The target is a DUF488 domain-containing protein from Agathobacter rectalis: MALKEIKTGYFAKTKVYSDNGYRPYSISRITPKGCKCGEIKDLAPSWELLKGYKNGMITSGDYTSKYWQMLSSKDVEILLKEKLITLTPEEKGIVLLCYEKNPEDCHRSILASYCNQKFNMKIEEYDLQKDKNINKDEDKDEYEQIELDL

The starting binder is a 71-residue minibinder: QEASAEEMMAMKDEMLDEIISEKMDKLMEEFEEQMNGNVDPEMKYEFQANHMDEVLDEGEAELEEIMAAAQ

The site combines a helical stretch of the target, carrying W47, L50, K51 and K54, with loops bearing F11 to K13, R29 to K33, and Y99. It offers exposed nonpolar side chains among many positive charges. The binder's first helix sets D13, L16, D17 and I20 around the target's W47, while its second runs from E42 and Y45, at the loops, to L56 and E60, by the target's K51. All structures and outcomes here are a model's predictions, and none has been checked by experiment.

Round 1 tries D13->E + Y45->A + L56->R, and the modelled interface deteriorates sharply. The variant cannot be placed reliably, so only the old contacts offer clues. Alanine removes the ring that lay against the target's F11, A12, P32 and C35, and arginine brings a positive charge toward its K51. Either could hurt, as could lengthening D13.

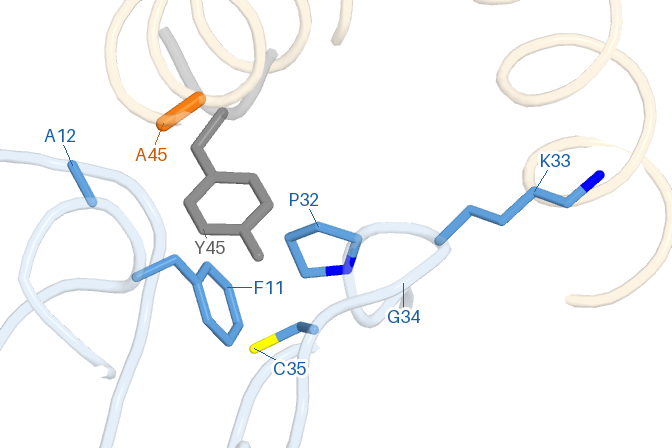
Y45->A, overlaid on the earlier pose near target F11, A12, P32 and C35, with the old side chain gray, the new one orange and target residues blue. These views use one predicted model apiece and draw its polar contacts as dashes; the description keeps to bonds found in a majority of the models.

Round 2 makes a single swap, L56->W, and predicted affinity rises. On the second helix, leucine touched the target's W47 and K51; tryptophan reaches L50 and K54 as well. The broad ring probably helps by covering more nonpolar surface, including the carbon stems of the lysines. The binder's D13 also gains a salt bridge to target R29. This becomes the best design so far.

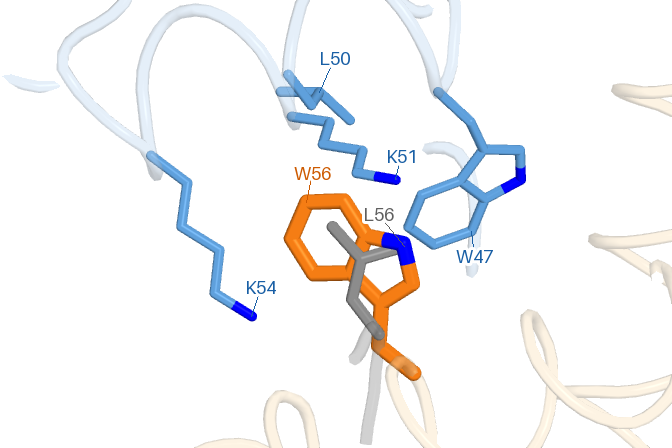
L56->W beside target W47, L50, K51 and K54.

With L16->Y + D17->S + Q48->M, round 3 underperforms badly in silico. No trustworthy complex emerges. Serine cannot supply the charge with which D17 paired with the target's R29 and K41, and methionine lacks the amide through which Q48 hydrogen-bonded to the backbone of its K33. Tyrosine may also crowd the spot beside target W47.

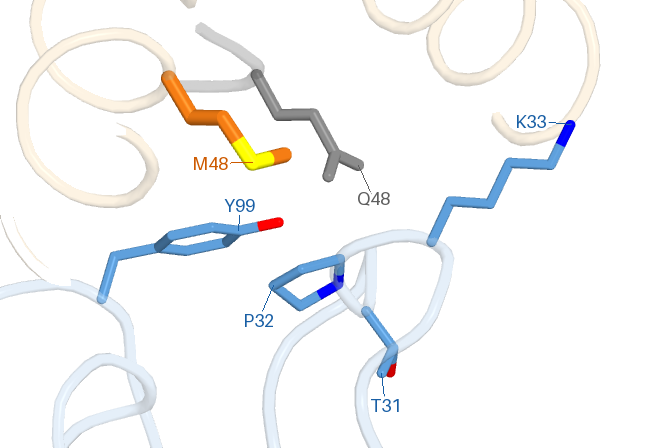
Q48->M near target T31, P32, K33 and Y99.

Round 4, I20->V + D53->M, ranks lower than the best design so far. Valine still meets the target's I30 and W47, but with one carbon fewer it may fill the space less well. Methionine, on the second helix, trades a salt bridge with target K54 for simple contact, and the binder's D13 loses its bridge to R29. The swaps cannot be judged separately here.

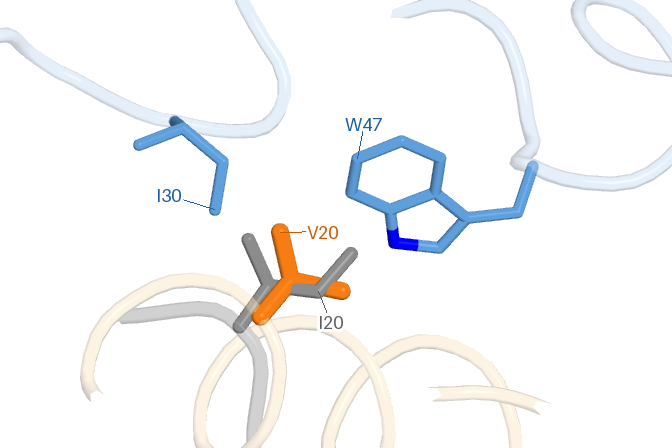
I20->V next to target I30 and W47.

Round 5 brings D25->E + D57->Q, and the variant is predicted to bind more tightly. On the first helix, D25 only grazed the target's K33, whereas the longer glutamate settles against it. Position 57 has no lasting contact with the target before or after. Extra reach is a plausible explanation, though an indirect effect of glutamine is possible. Both swaps carry forward.

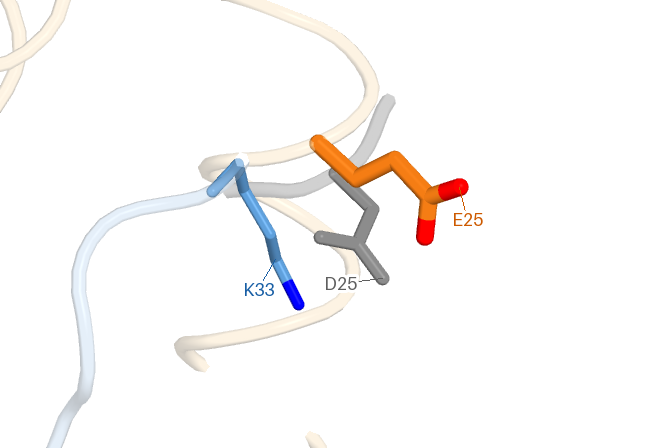
D25->E and target K33.

In round 6, D13->E + I20->L + E60->K, predicted affinity falls steeply. The model finds no convincing arrangement. E60 had formed a salt bridge with the target's K51, so lysine turns an attraction into a likely repulsion. The other swaps keep their chemistry but alter length or branching right beside target W47.

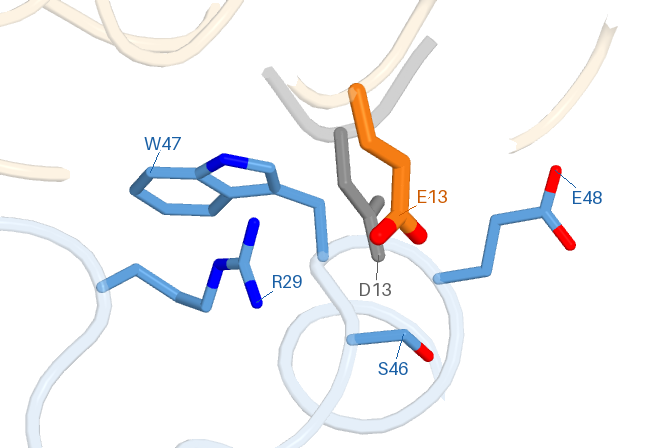
D13->E among target R29, S46, W47 and E48.

M9->Q + E14->R + M52->Q ranks far lower in round 7. Positions 9 and 14, on the first helix, were marginal to the interface and remain so. M52, on the second, lay against the target's I30 and L150; the polar glutamine leaves them for Y99. That lost nonpolar contact may matter, as may the new arginine near target R29, whose salt bridge with the binder's D13 disappears.

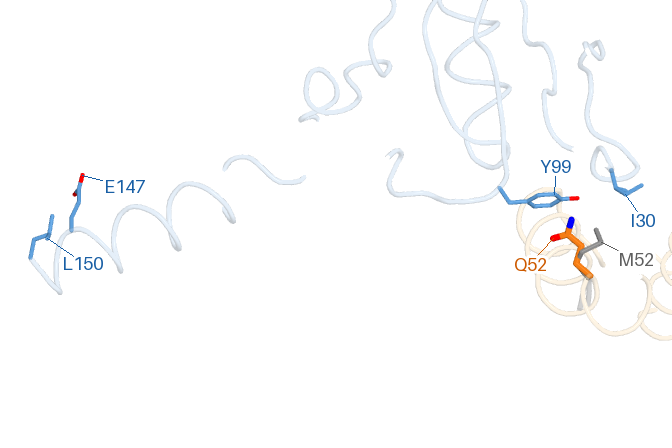
M52->Q with target I30, Y99, E147 and L150.

Round 8 combines M28->L + A49->L + W56->I, and the modelled interface improves. Leucine at 49 reaches the target's Y99, which alanine did not steadily touch, while leucine at 28 stays against its K33. Isoleucine at 56 gives up tryptophan's wider footprint and keeps only target W47. The new contact with Y99 may outweigh that loss, though no swap is tested alone. This is now the best design so far.

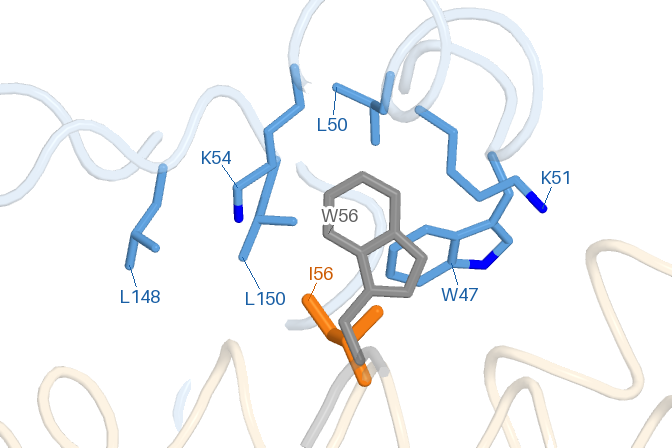
W56->I facing target W47, L50, K51 and K54.

Round 9, I20->V + E46->Q + L49->N, is predicted to bind much more weakly. Valine keeps the same neighbours, glutamine loses E46's contact with the target's Y143, and asparagine stays by its Y99, offering a polar amide in place of a greasy side chain. The binder's D13 also slips off target R29 and S46. Poorer nonpolar packing at 20 and 49 is a reasonable suspect.

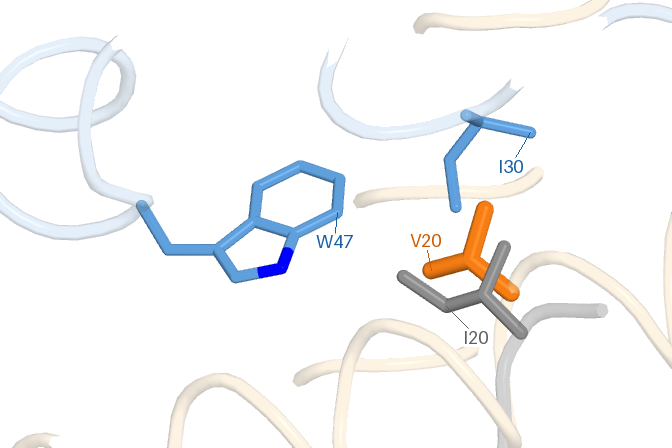
I20->V between target I30 and W47.

For D13->L + L28->Q + L49->V in round 10, the result is a large drop in predicted affinity. No dependable structure is available to inspect. Leucine is similar in shape to aspartate but cannot accept the hydrogen bond D13 took from the backbone of target W47. Valine may fall short of the target's Y99, and glutamine changes the surface offered to its K33.

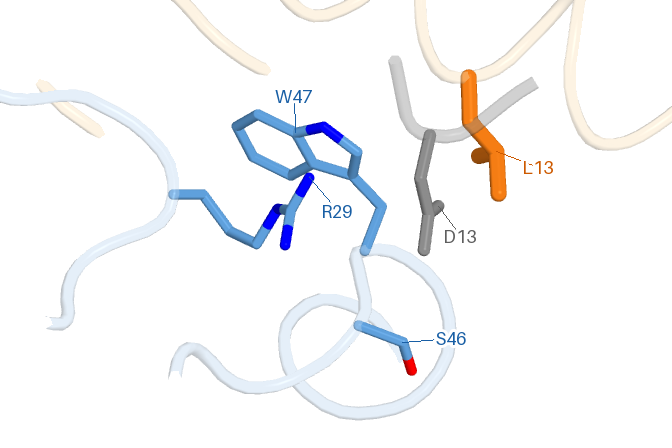
D13->L beside target R29, S46 and W47.

Round 11 tests L28->D + D53->M + I56->L, which outperforms the best design so far in silico. The binder shifts on the target. Methionine gives up the salt bridge to target K54 but lies across L50, K51 and K54, and leucine at 56 touches K51 as well as W47. Position 28 lets go of target K33, which now forms a salt bridge with the binder's E25. All three swaps are kept. D53->M also appeared in the unsuccessful round 4, so its value may depend on its companions: here I20 is intact and position 56 is smaller.

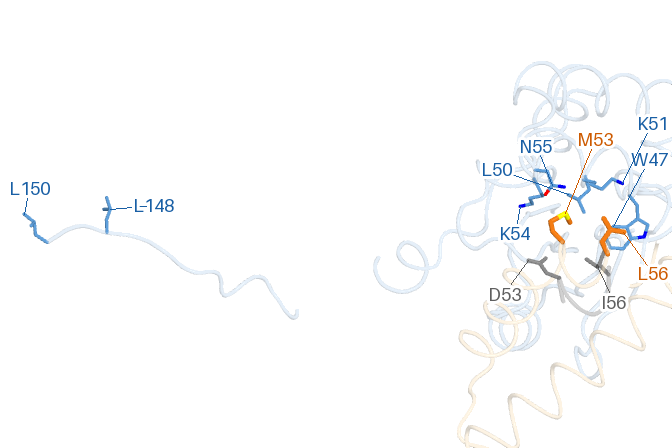
D53->M + I56->L along target W47, L50, K51 and K54.

The modelled interface deteriorates markedly in round 12, with L16->N + I20->V + E25->A. Each new residue still touches its old partners, but alanine cannot form a salt bridge with the target's K33, and asparagine and valine offer its W47 less nonpolar surface. The binder's M53 also leaves target L50. Evidently a contact can persist while the chemistry behind it changes.

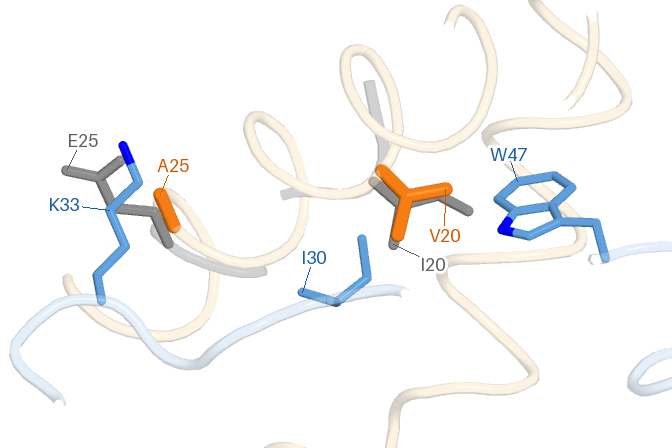
I20->V + E25->A near target I30, K33 and W47.

Round 13 introduces L16->K + E60->R and ranks far lower. The model cannot settle on a binding position. Lysine replaces a leucine that rested against the target's W47, with R29 and K41 nearby, and arginine replaces the acidic partner of its K51. Both add positive charge where the target is already positive, making repulsion a likely cause.

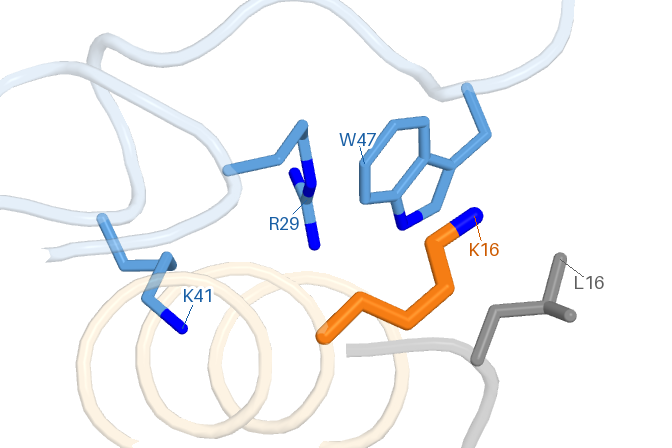
L16->K, overlaid on the earlier pose by target R29, K41 and W47.

In round 14, D13->E + E25->S + M53->D underperforms by a wide margin in silico. Glutamate keeps D13's contacts and adds a salt bridge to the target's R29, so the contacts show no fault there. Serine loses the bridge to target K33. Aspartate at 53 restores the one to K54 but abandons L50 and K51, and the binder's M52 comes away from target I30 and W47. The new charge pairs apparently fail to repay these losses.

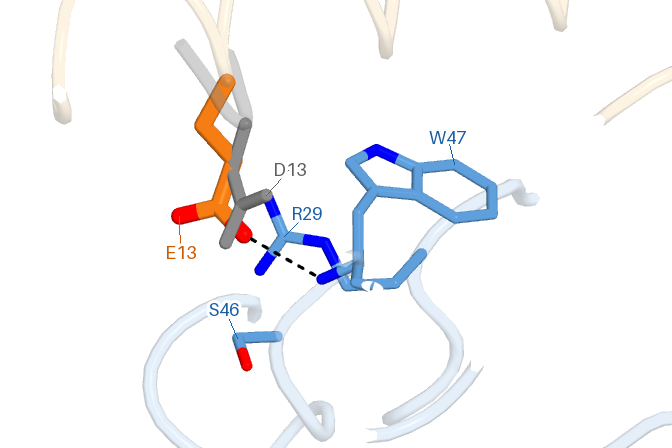
D13->E against target R29, S46 and W47.

Round 15 pairs I20->D + Y45->F, and predicted affinity falls a long way. No credible complex results. Aspartate puts a charge where isoleucine nestled against the target's I30 and W47, and shielding a charge from water is costly. Phenylalanine retains the ring that met target F11, A12, P32 and Y99, losing only the hydroxyl. It looks the milder change, but is not tested alone.

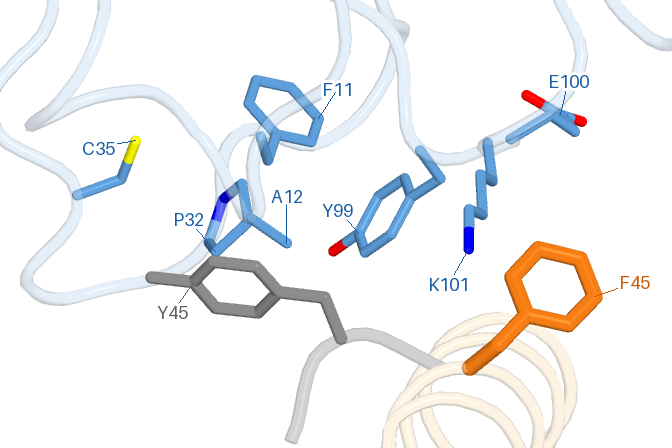
Y45->F, overlaid on the earlier pose among target F11, A12, P32 and Y99.

With L16->M + D17->S + E25->L, round 16 is predicted to bind far more weakly. Methionine still touches the target's W47, and serine keeps a hydrogen bond to it. However, the salt bridges from position 17 to target R29 and K41 vanish, as does that from 25 to K33. The binder's D13 also loses most of its hold. Removing these acids probably loosens the first helix.

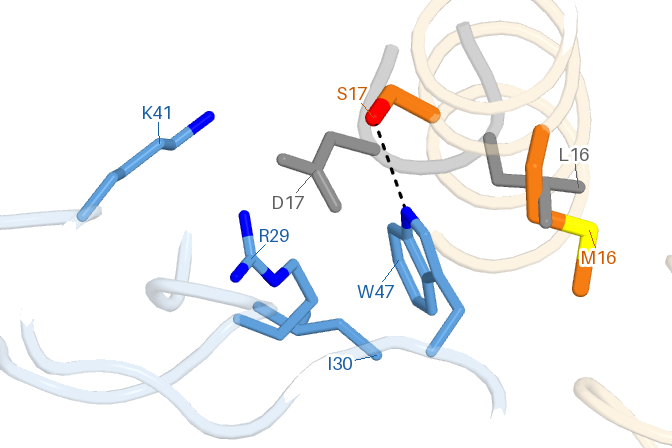
L16->M + D17->S near target R29, I30, K41 and W47.

The best design overall comes from round 11: QEASAEEMMAMKDEMLDEIISEKMEKLDEEFEEQMNGNVDPEMKYEFQLNHMMEVLQEGEAELEEIMAAAQ

It ranks far above the start, and its interface is modelled with confidence. It differs by D25->E + M28->D + A49->L + D53->M + D57->Q, with position 56 back at leucine.

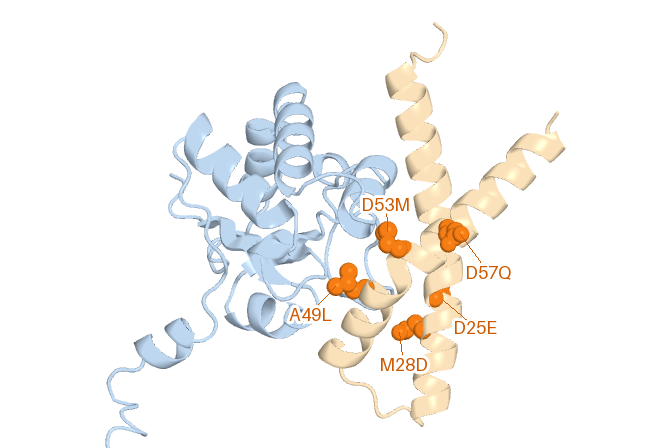
The final complex, with the target pale blue, the binder pale orange and side chains that differ from the start as orange spheres.

The predictions favor a binder that covers the target's W47 and I30 with nonpolar side chains, supplied here by L16, I20, M52 and L56. Tryptophan also suits 56 in the setting where it is tried. Along the second helix, they favor tyrosine at 45 against the target's loops, leucine at 49 against its Y99, and, in the final pose, methionine at 53 across its L50, K51 and K54.

Around this core, the predictions favor acids facing the target's positive charges: D17 for R29 and K41, E25 for K33, E60 for K51, and E42, which is never varied, for K13. Aspartate at 13 adds a hydrogen bond to the backbone of target W47. The changes to avoid are positive charges at 16, 56 or 60, smaller or polar residues in the core, and loss of these acids. Since nearly all swaps come in groups, these overall patterns are better supported than the verdict on any one residue.